Engineer: The target is an IPExxxVDY family protein from Flavobacteriaceae, or possibly one domain of it: MIQFDMCESLIILDQSKNGILTFCNRSKLFQLIFNNLCFELYEWELDAFKEYIHQLDASYWEKQLKHWSQQRKIPISVGKKHFIVLVNKEELIEIKQLLRYEKLQPELIGYHDIDYTFIEN

The starting nanobody, numbered sequentially like the target, is: QVQLQESGGGLVQAGDSLRLSCTTSGSLSSLNQLGWFRQAPGEEREFGASIYRETSTHYADSVKGRFTISRDNAKNTVYLQMNSLKAEDTAVYYCAAAGYFAFGRPEGFDYWGQGTQVTVSS

Computed backbone of the complex, before any changes:
Amino acid sequence: MIQFDMCESLIILDQSKNGILTFCNRSKLFQLIFNNLCFELYEWELDAFKEYIHQLDASYWEKQLKHWSQQRKIPISVGKKHFIVLVNKEELIEIKQLLRYEKLQPELIGYHDIDYTFIEN
Amino acid sequence: QVQLQESGGGLVQAGDSLRLSCTTSGSLSSLNQLGWFRQAPGEEREFGASIYRETSTHYADSVKGRFTISRDNAKNTVYLQMNSLKAEDTAVYYCAAAGYFAFGRPEGFDYWGQGTQVTVSS
Repeated sequence: MIQFDMCESLIILDQSKNGILTFCNRSKLFQLIFNNLCFELYEWELDAFKEYIHQLDASYWEKQLKHWSQQRKIPISVGKKHFIVLVNKEELIEIKQLLRYEKLQPELIGYHDIDYTFIEN
Repeated sequence: QVQLQESGGGLVQAGDSLRLSCTTSGSLSSLNQLGWFRQAPGEEREFGASIYRETSTHYADSVKGRFTISRDNAKNTVYLQMNSLKAEDTAVYYCAAAGYFAFGRPEGFDYWGQGTQVTVSS
């Protein structure tokens, strides 16, 4: 389920072909939306996820699963042992890029500067 | 099966420091995700601190800068150093663990200790 946040001070931190990372100063929550996934995370959860994703070895998983018929072979733990998100290498790289949002001049983007449209791909 | 046991709780005054310990029955090195949660009376268990593998530490905003999680694999022990304690830090503190990455949510952790009471008087 995709949600629009009605936050008056919603900040777009980064945007990519298949995803967007936002922050709401009122709730102090980040939203990482990627394809059909939406993670709503506190800063400490986002920081933990960023470091976890950085440590993932895509080549290892692609090699271990090379005979598997699925095209998405890189498993991402999302904090539930019965729920694993599978991505391919390009998607993992894109997620990593979204999570490196610390840009040199992130101007405050007020709510009147934000397009609340769903990011299409 | 992994068993966790907390110790070091007690009654302290606001501003004091306290160190909690959590010992494991098995090798700590096989538990990639370790954390401390706390539960005040009538409230849900809330995230305090976590460490993923050796050095990836993260904290809830309410304790950041005051609490430090660390691990000692040789002693199979996880620590929570709590400084500048406040009355709102009063809670039962739980050590938790999982074999894989988990967010700071109770549902992501497989193993739990029995808890140790920390009471901070003003």

Analyst: All structures here are model-generated, and every effect on binding is predicted by scoring them, not measured.

Engineer: What happens with phenylalanine in place of the binder's Ser56, in CDR2?

Analyst: Predicted affinity decreases sharply. Ser56 hydrogen-bonds to the target's Glu51, while the mutant has no reliable docked position. A bulky ring that cannot make this bond probably suits the acidic neighbor poorly.

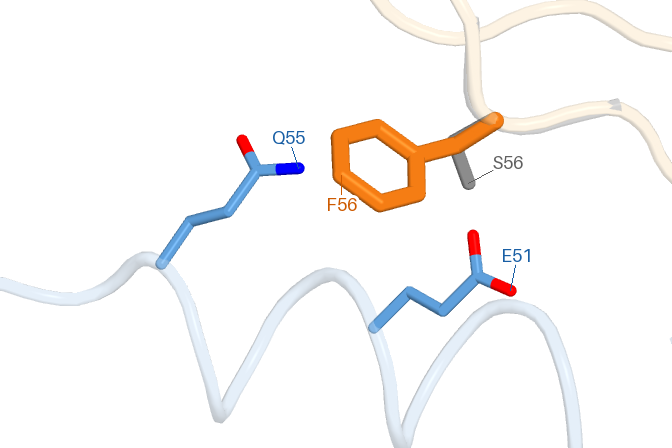
Phenylalanine in place of Ser56, overlaid on the earlier pose near target Glu51 and Gln55, with the old side chain gray, the new orange and the target blue. The close-ups each come from a single predicted structure, whose polar contacts are dashed; the text counts only contacts that most of the models share.

Engineer: And proline in place of Gly108, in CDR3?

Analyst: That is far inferior by the score. Gly108 only grazes the target's Gly79, yet the model cannot settle on a complex for the mutant. Proline may forbid a backbone shape the loop needs.

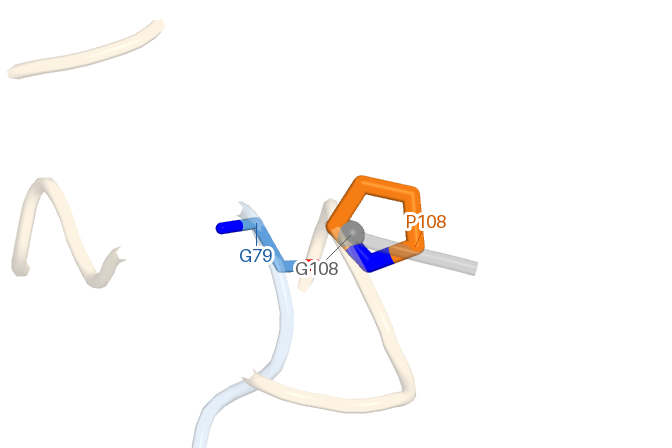
Proline in place of Gly108, overlaid on the earlier pose near target Gly79.

Engineer: What about serine in place of Phe103, also in CDR3?

Analyst: The mutant is much less likely to bind, by the model. Phe103 nestles against the target's Phe39, Leu41, Glu45, Phe49 and Val78, a mostly hydrophobic patch. Small, polar serine would leave that surface uncovered, which may explain why no dependable pose emerges.

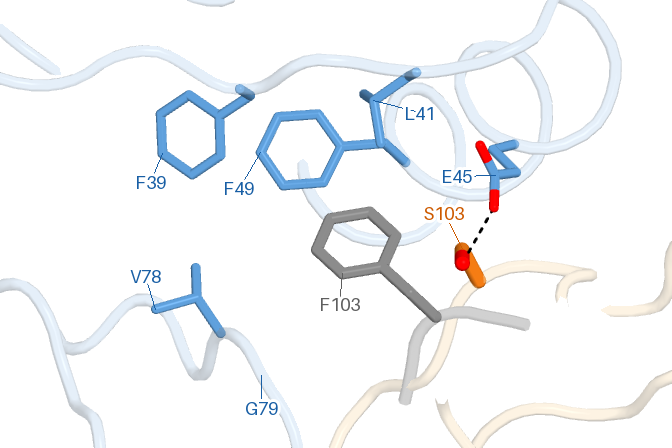
Serine in place of Phe103, with target Phe39, Leu41, Phe49 and Val78.

Engineer: Suppose CDR3 has valine in place of Phe101.

Analyst: Predicted affinity is far lower. Phe101 rests against the target's helical Ala48, Phe49 and Tyr52, and its backbone hydrogen-bonds to Ser77. The mutant's placement is uncertain. Valine is hydrophobic too, but presumably lacks the ring's reach and flat face.

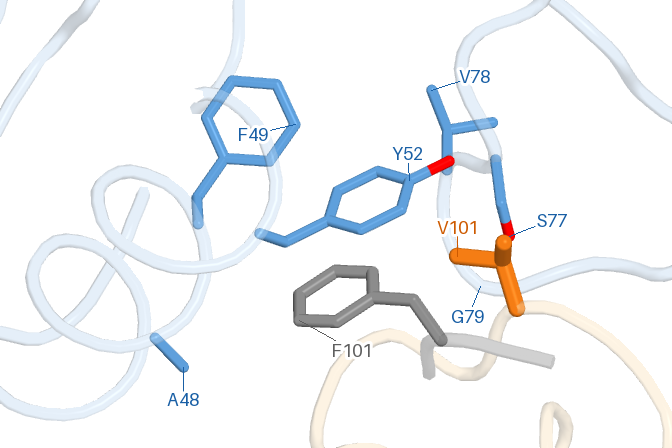
Valine in place of Phe101, overlaid on the earlier pose near target Ala48, Phe49, Tyr52 and Ser77.

Engineer: How does phenylalanine in place of Arg53 fare in CDR2?

Analyst: By the score, it is inferior by a wide margin and has no convincing pose. Arg53 merely brushes the target's Gln55, so its contacts don't explain the loss.

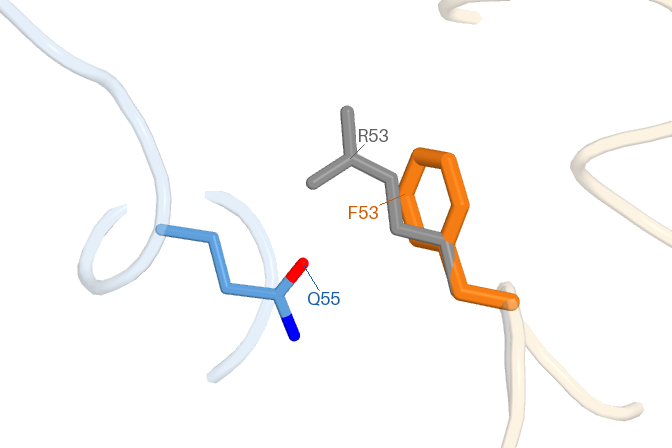
Phenylalanine in place of Arg53, overlaid on the earlier pose near target Gln55.

Engineer: What does serine in place of Ala102 do, between the two CDR3 phenylalanines?

Analyst: Predicted affinity decreases. Ala102 has only a faint contact with the target's Gly79, and the mutant cannot be placed with confidence. A hydroxyl may be unwelcome in this nonpolar stretch. The starting sequence remains the working design.

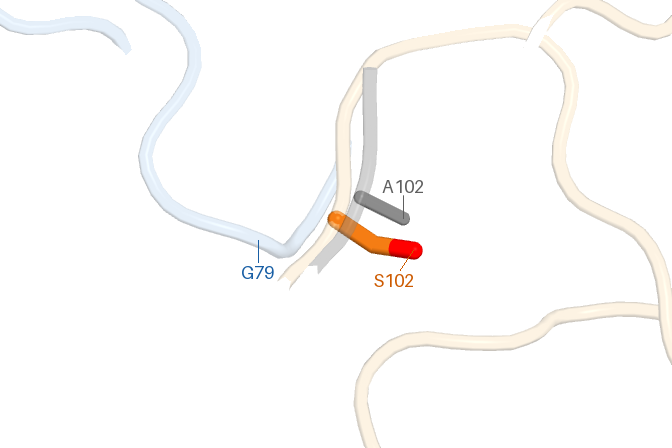
Serine in place of Ala102, with target Gly79.

Engineer: Take two CDR3 mutations together: valine in place of Ala102 and alanine in place of Gly104.

Analyst: Predicted affinity is essentially unchanged. Val102 skims the target's Gly79 as alanine does, and Ala104 adds a glancing contact with Trp44 to glycine's with Glu45. Modest nonpolar additions seem tolerated here, but neither is kept.

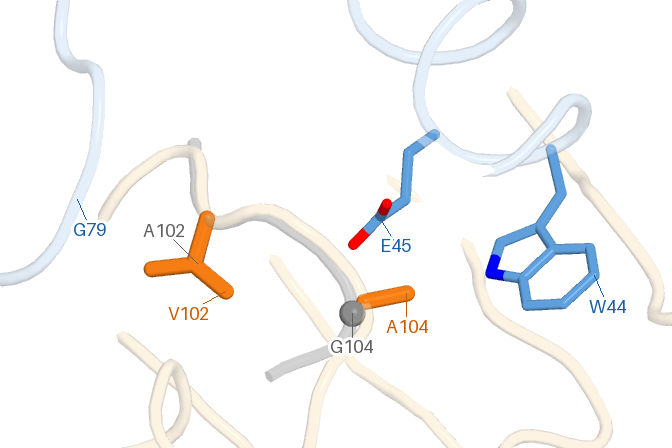
Valine in place of Ala102 and alanine in place of Gly104, with target Trp44, Glu45 and Gly79.

Engineer: What about asparagine in place of His58 in CDR2, with arginine in place of Tyr100 in CDR3?

Analyst: The pair is about as likely to bind as the working design, by the model. His58 lies against the target's Asp47, Ala48 and Glu51, whereas Asn58 meets Trp44 and Ala48 and hydrogen-bonds to the Trp44 backbone. Tyr100 has no consistent partner, but Arg100 reaches the target's Ser77, Lys81 and Ile84, bonding to the Lys81 backbone. The binder's Ser56 also switches its hydrogen bond from Glu51 to Gln55. Gains and losses may cancel, and both mutations are set aside.

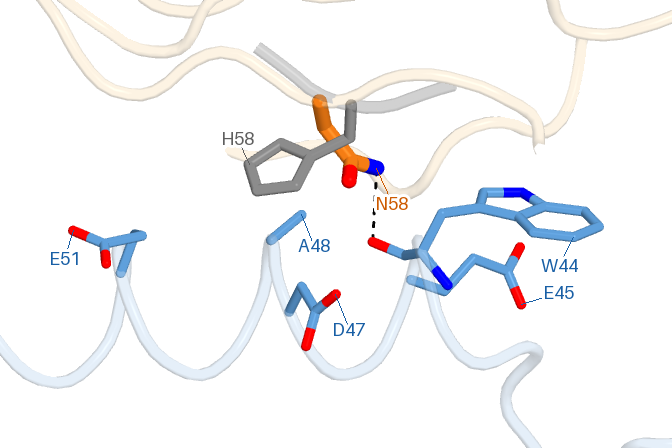
Asparagine in place of His58, with target Trp44, Asp47, Ala48 and Glu51.

Engineer: In CDR1, what comes of lysine in place of Asn32?

Analyst: Predicted affinity increases, and this mutant becomes the working design. Neither residue makes a lasting contact with the target, so the contacts leave the gain unexplained.

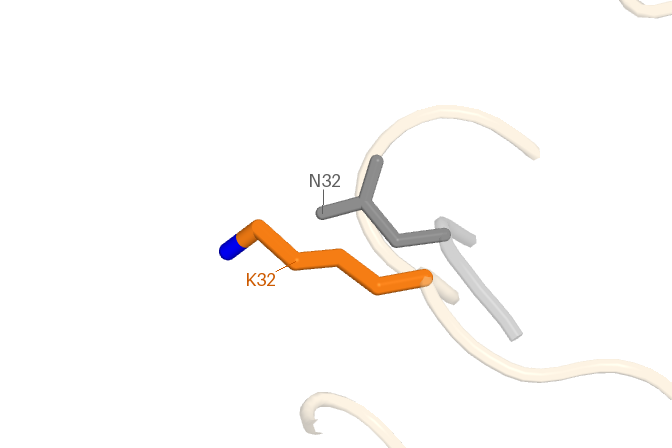
Lysine in place of Asn32, with no target residue close enough to draw.

Engineer: On that design, how about proline in place of Arg105, in CDR3?

Analyst: The model finds it far less likely to bind. Arg105 lies along the target's Glu45, forms a salt bridge with it and hydrogen-bonds to the backbone of Glu40. The mutant has no trustworthy pose, plausibly because proline supplies neither charge nor hydrogen-bond donors and also constrains the loop.

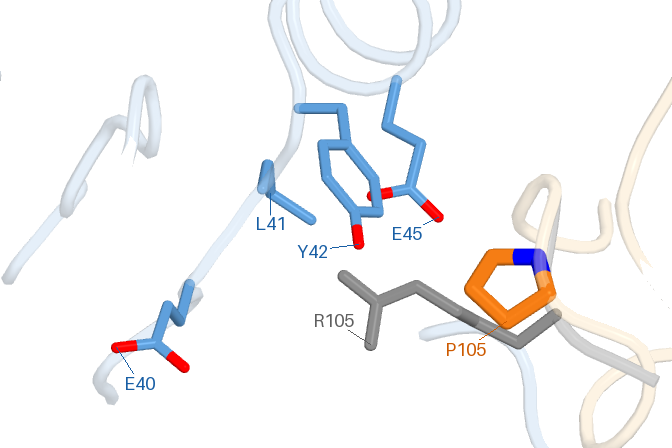
Proline in place of Arg105, overlaid on the earlier pose near target Glu40 and Glu45.

Engineer: And serine in place of Gly104, together with lysine in place of Arg105?

Analyst: Predicted affinity is much lower. In the working design, the Gly104 backbone hydrogen-bonds to the target's Glu45, and Arg105 engages both Glu45 and Glu40. The mutant finds no clear position. Lysine keeps the charge but may not bridge two partners as arginine's broad guanidinium group does, though this pair cannot show which mutation is responsible.

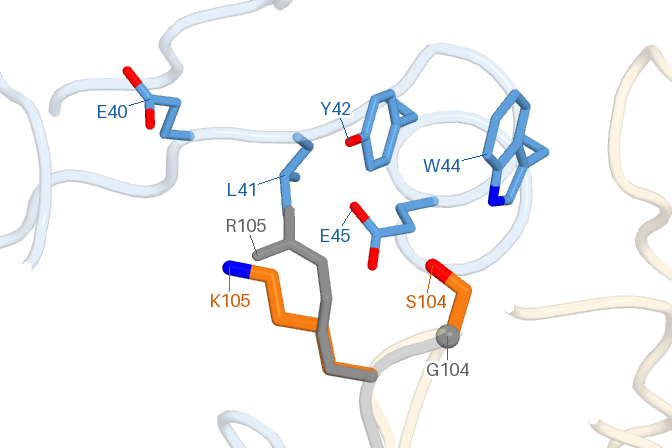
Serine in place of Gly104 and lysine in place of Arg105, overlaid on the earlier pose near target Glu40, Trp44 and Glu45.

Engineer: What if the binder has phenylalanine in place of Tyr52 in CDR2 and tyrosine in place of Glu107 in CDR3?

Analyst: That mutant is greatly inferior by the score, and its docking is unresolved. The binder's Tyr52 leans on the target's own Tyr52 and Gln55, while Glu107 just reaches the target's Lys80. Losing the hydroxyl, losing an acid near lysine, or adding bulk could each matter.

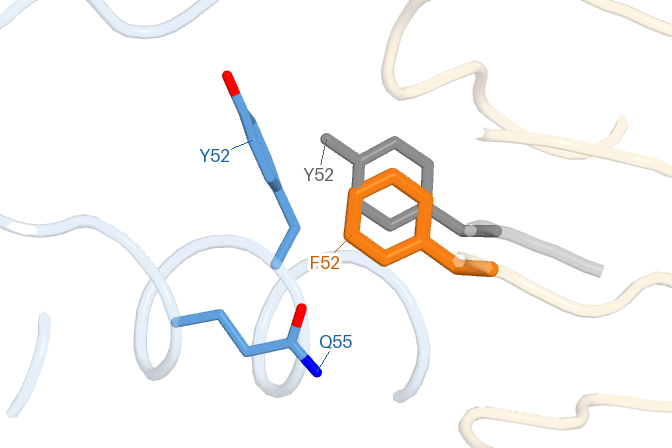
Phenylalanine in place of binder Tyr52, with target Tyr52 and Gln55.

Engineer: How does leucine in place of Phe101 compare?

Analyst: Predicted affinity decreases steeply. The model offers no firm arrangement to replace the ring's contacts with the target's Ala48, Phe49 and Tyr52. Since both leucine and valine lose, this position appears to need an aromatic shape as well as hydrophobicity.

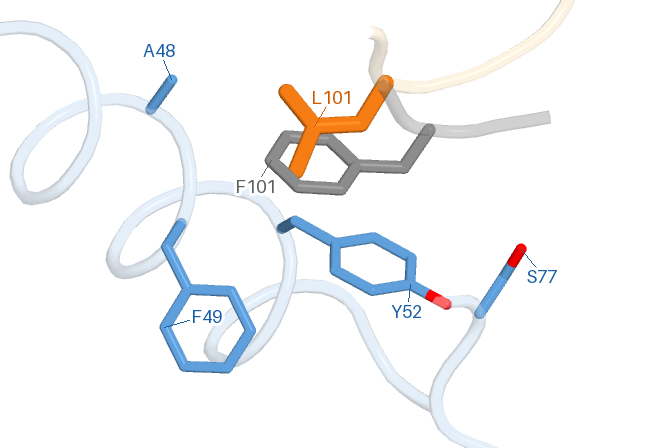
Leucine in place of Phe101, with target Ala48, Phe49, Tyr52 and Ser77.

Engineer: Late in CDR3, what about proline in place of Asp110?

Analyst: It is less likely to bind, by the model. Asp110 sits against the target's Lys81, whereas Pro110 has no regular contact. An acid probably complements that lysine, and proline may also disturb the base of the loop.

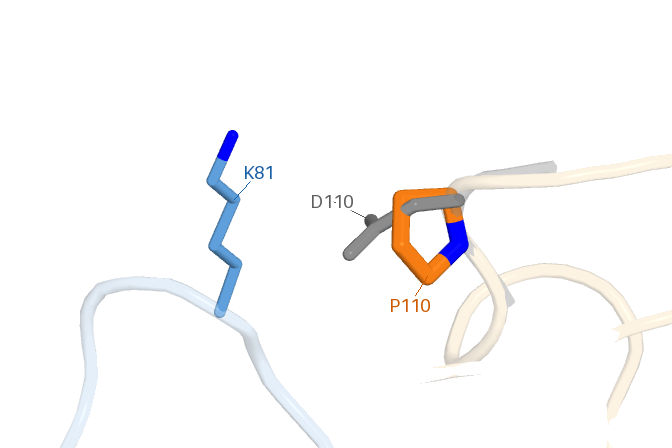
Proline in place of Asp110, with target Lys81.

Engineer: Consider tryptophan in place of Tyr59 in CDR2, plus serine in place of Gly104.

Analyst: This pair is superior by the score, and both mutations enter the working design. Trp59 only grazes the target's Trp44, as tyrosine does. Ser104 keeps the backbone hydrogen bond to the target's Glu45, packs against that residue, and adds hydrogen bonds to Trp44 and Glu45. That is a plausible source of the gain, though neither mutation is isolated. It also points suspicion at Lys105 in the earlier pair containing Ser104.

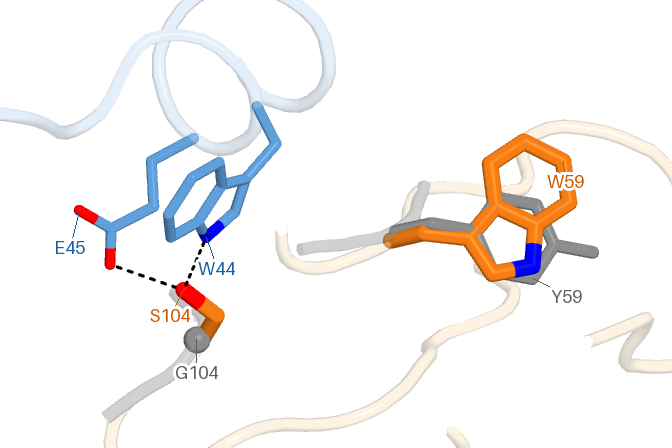
Tryptophan in place of Tyr59 and serine in place of Gly104, with target Trp44 and Glu45.

Engineer: What happens with aspartate in place of Tyr100?

Analyst: Predicted affinity is higher, so Asp100 joins the working design. Tyr100 by now lies against the target's Lys80 and Lys81 and bonds to the Lys81 backbone, while Asp100 touches only Ser77. However, the binder's Phe101 gains packing on Ser77 and a backbone-to-backbone hydrogen bond with Gly79, although Ser56 loses its packing on Glu51. The smaller residue may let CDR3 settle closer to this target loop. Its charge may also suit the nearby lysines, but no salt bridge appears.

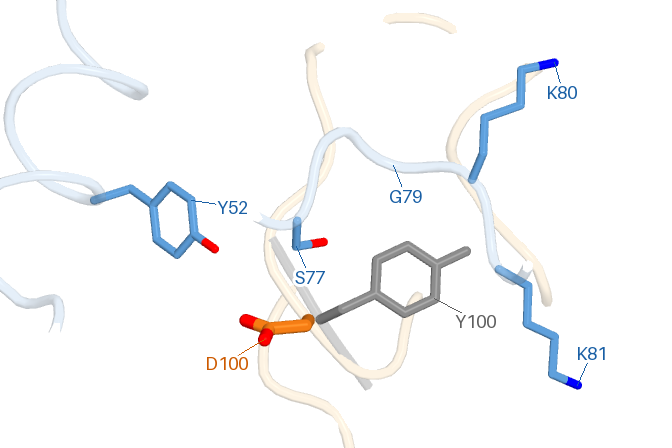
Aspartate in place of Tyr100, with target Ser77, Gly79, Lys80 and Lys81.

Engineer: And asparagine in place of Arg105?

Analyst: By the score, the mutant is inferior. Arg105 has its salt bridge to the target's Glu45, its bond to the Glu40 backbone and now packing on Tyr42, whereas Asn105 scarcely reaches Glu45. The binder's Ser104 regains hydrogen bonds to Trp44 and Glu45, which are not steady in the working design, but that apparently cannot make up for the long, charged side chain.

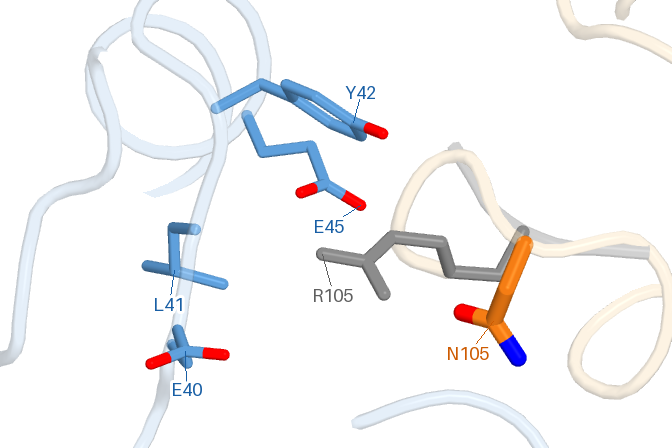
Asparagine in place of Arg105, with target Glu40, Tyr42 and Glu45.

Engineer: What about tryptophan in place of Phe103?

Analyst: Predicted affinity is far lower. Trp103 keeps phenylalanine's contacts with the target's Phe39, Leu41, Glu45, Phe49 and Val78, and adds a hydrogen bond to the Val78 backbone. The binder's Ser56 recovers its packing on Glu51, and Ser104 bonds to Trp44 and Glu45. But Phe101 loses its packing on Ser77 and its bond to Gly79. The larger ring may push CDR3 away from that loop, so extra contacts need not mean a better fit.

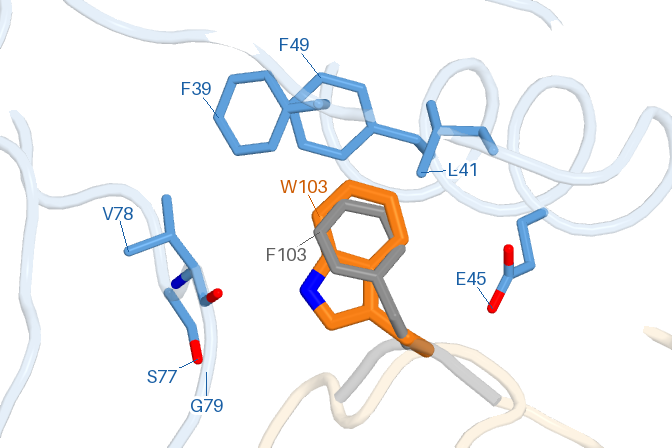
Tryptophan in place of Phe103, with target Phe39, Leu41, Phe49, Ser77, Val78 and Gly79.

Engineer: Which design comes out best overall?

Analyst: The one carrying Lys32, Trp59, Asp100 and Ser104. It is far superior to the start by the score, and its interface is confidently predicted. Its sequence is: QVQLQESGGGLVQAGDSLRLSCTTSGSLSSLKQLGWFRQAPGEEREFGASIYRETSTHWADSVKGRFTISRDNAKNTVYLQMNSLKAEDTAVYYCAAAGDFAFSRPEGFDYWGQGTQVTVSS

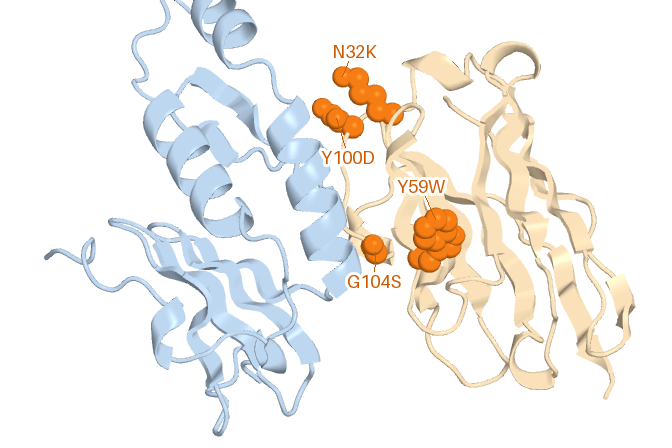
The whole final complex, with the target pale blue, the binder pale orange and side chains that differ from the start as orange spheres.

Engineer: So what does this target want from a binder?

Analyst: The predictions favor a CDR3 built around Phe101, against the target's Ala48, Phe49 and Tyr52, and Phe103, on the patch around Phe39, Leu41 and Val78. They favor arginine at binder position 105, engaging the target's Glu45 and Glu40 backbone, with small residues between: nonpolar at 102 and, in combination with Trp59, serine at 104. Aspartates at 100 and 110 suit the target's loop from Ser77 to Lys81, and Lys32 helps without direct contact.

Along the target's helix, the favored design keeps its Tyr52 against the target's Tyr52 and Gln55, and polar Ser56 and His58 bonded to Glu51. Its framework residues Phe47, Ala60 and Asp61 cover the target's Trp44.

The predictions disfavor aliphatic replacements at binder position 101, a much smaller or larger side chain at 103, serine at 102, phenylalanine at 53 or 56, giving up Arg105, and proline at 105, 108 or 110.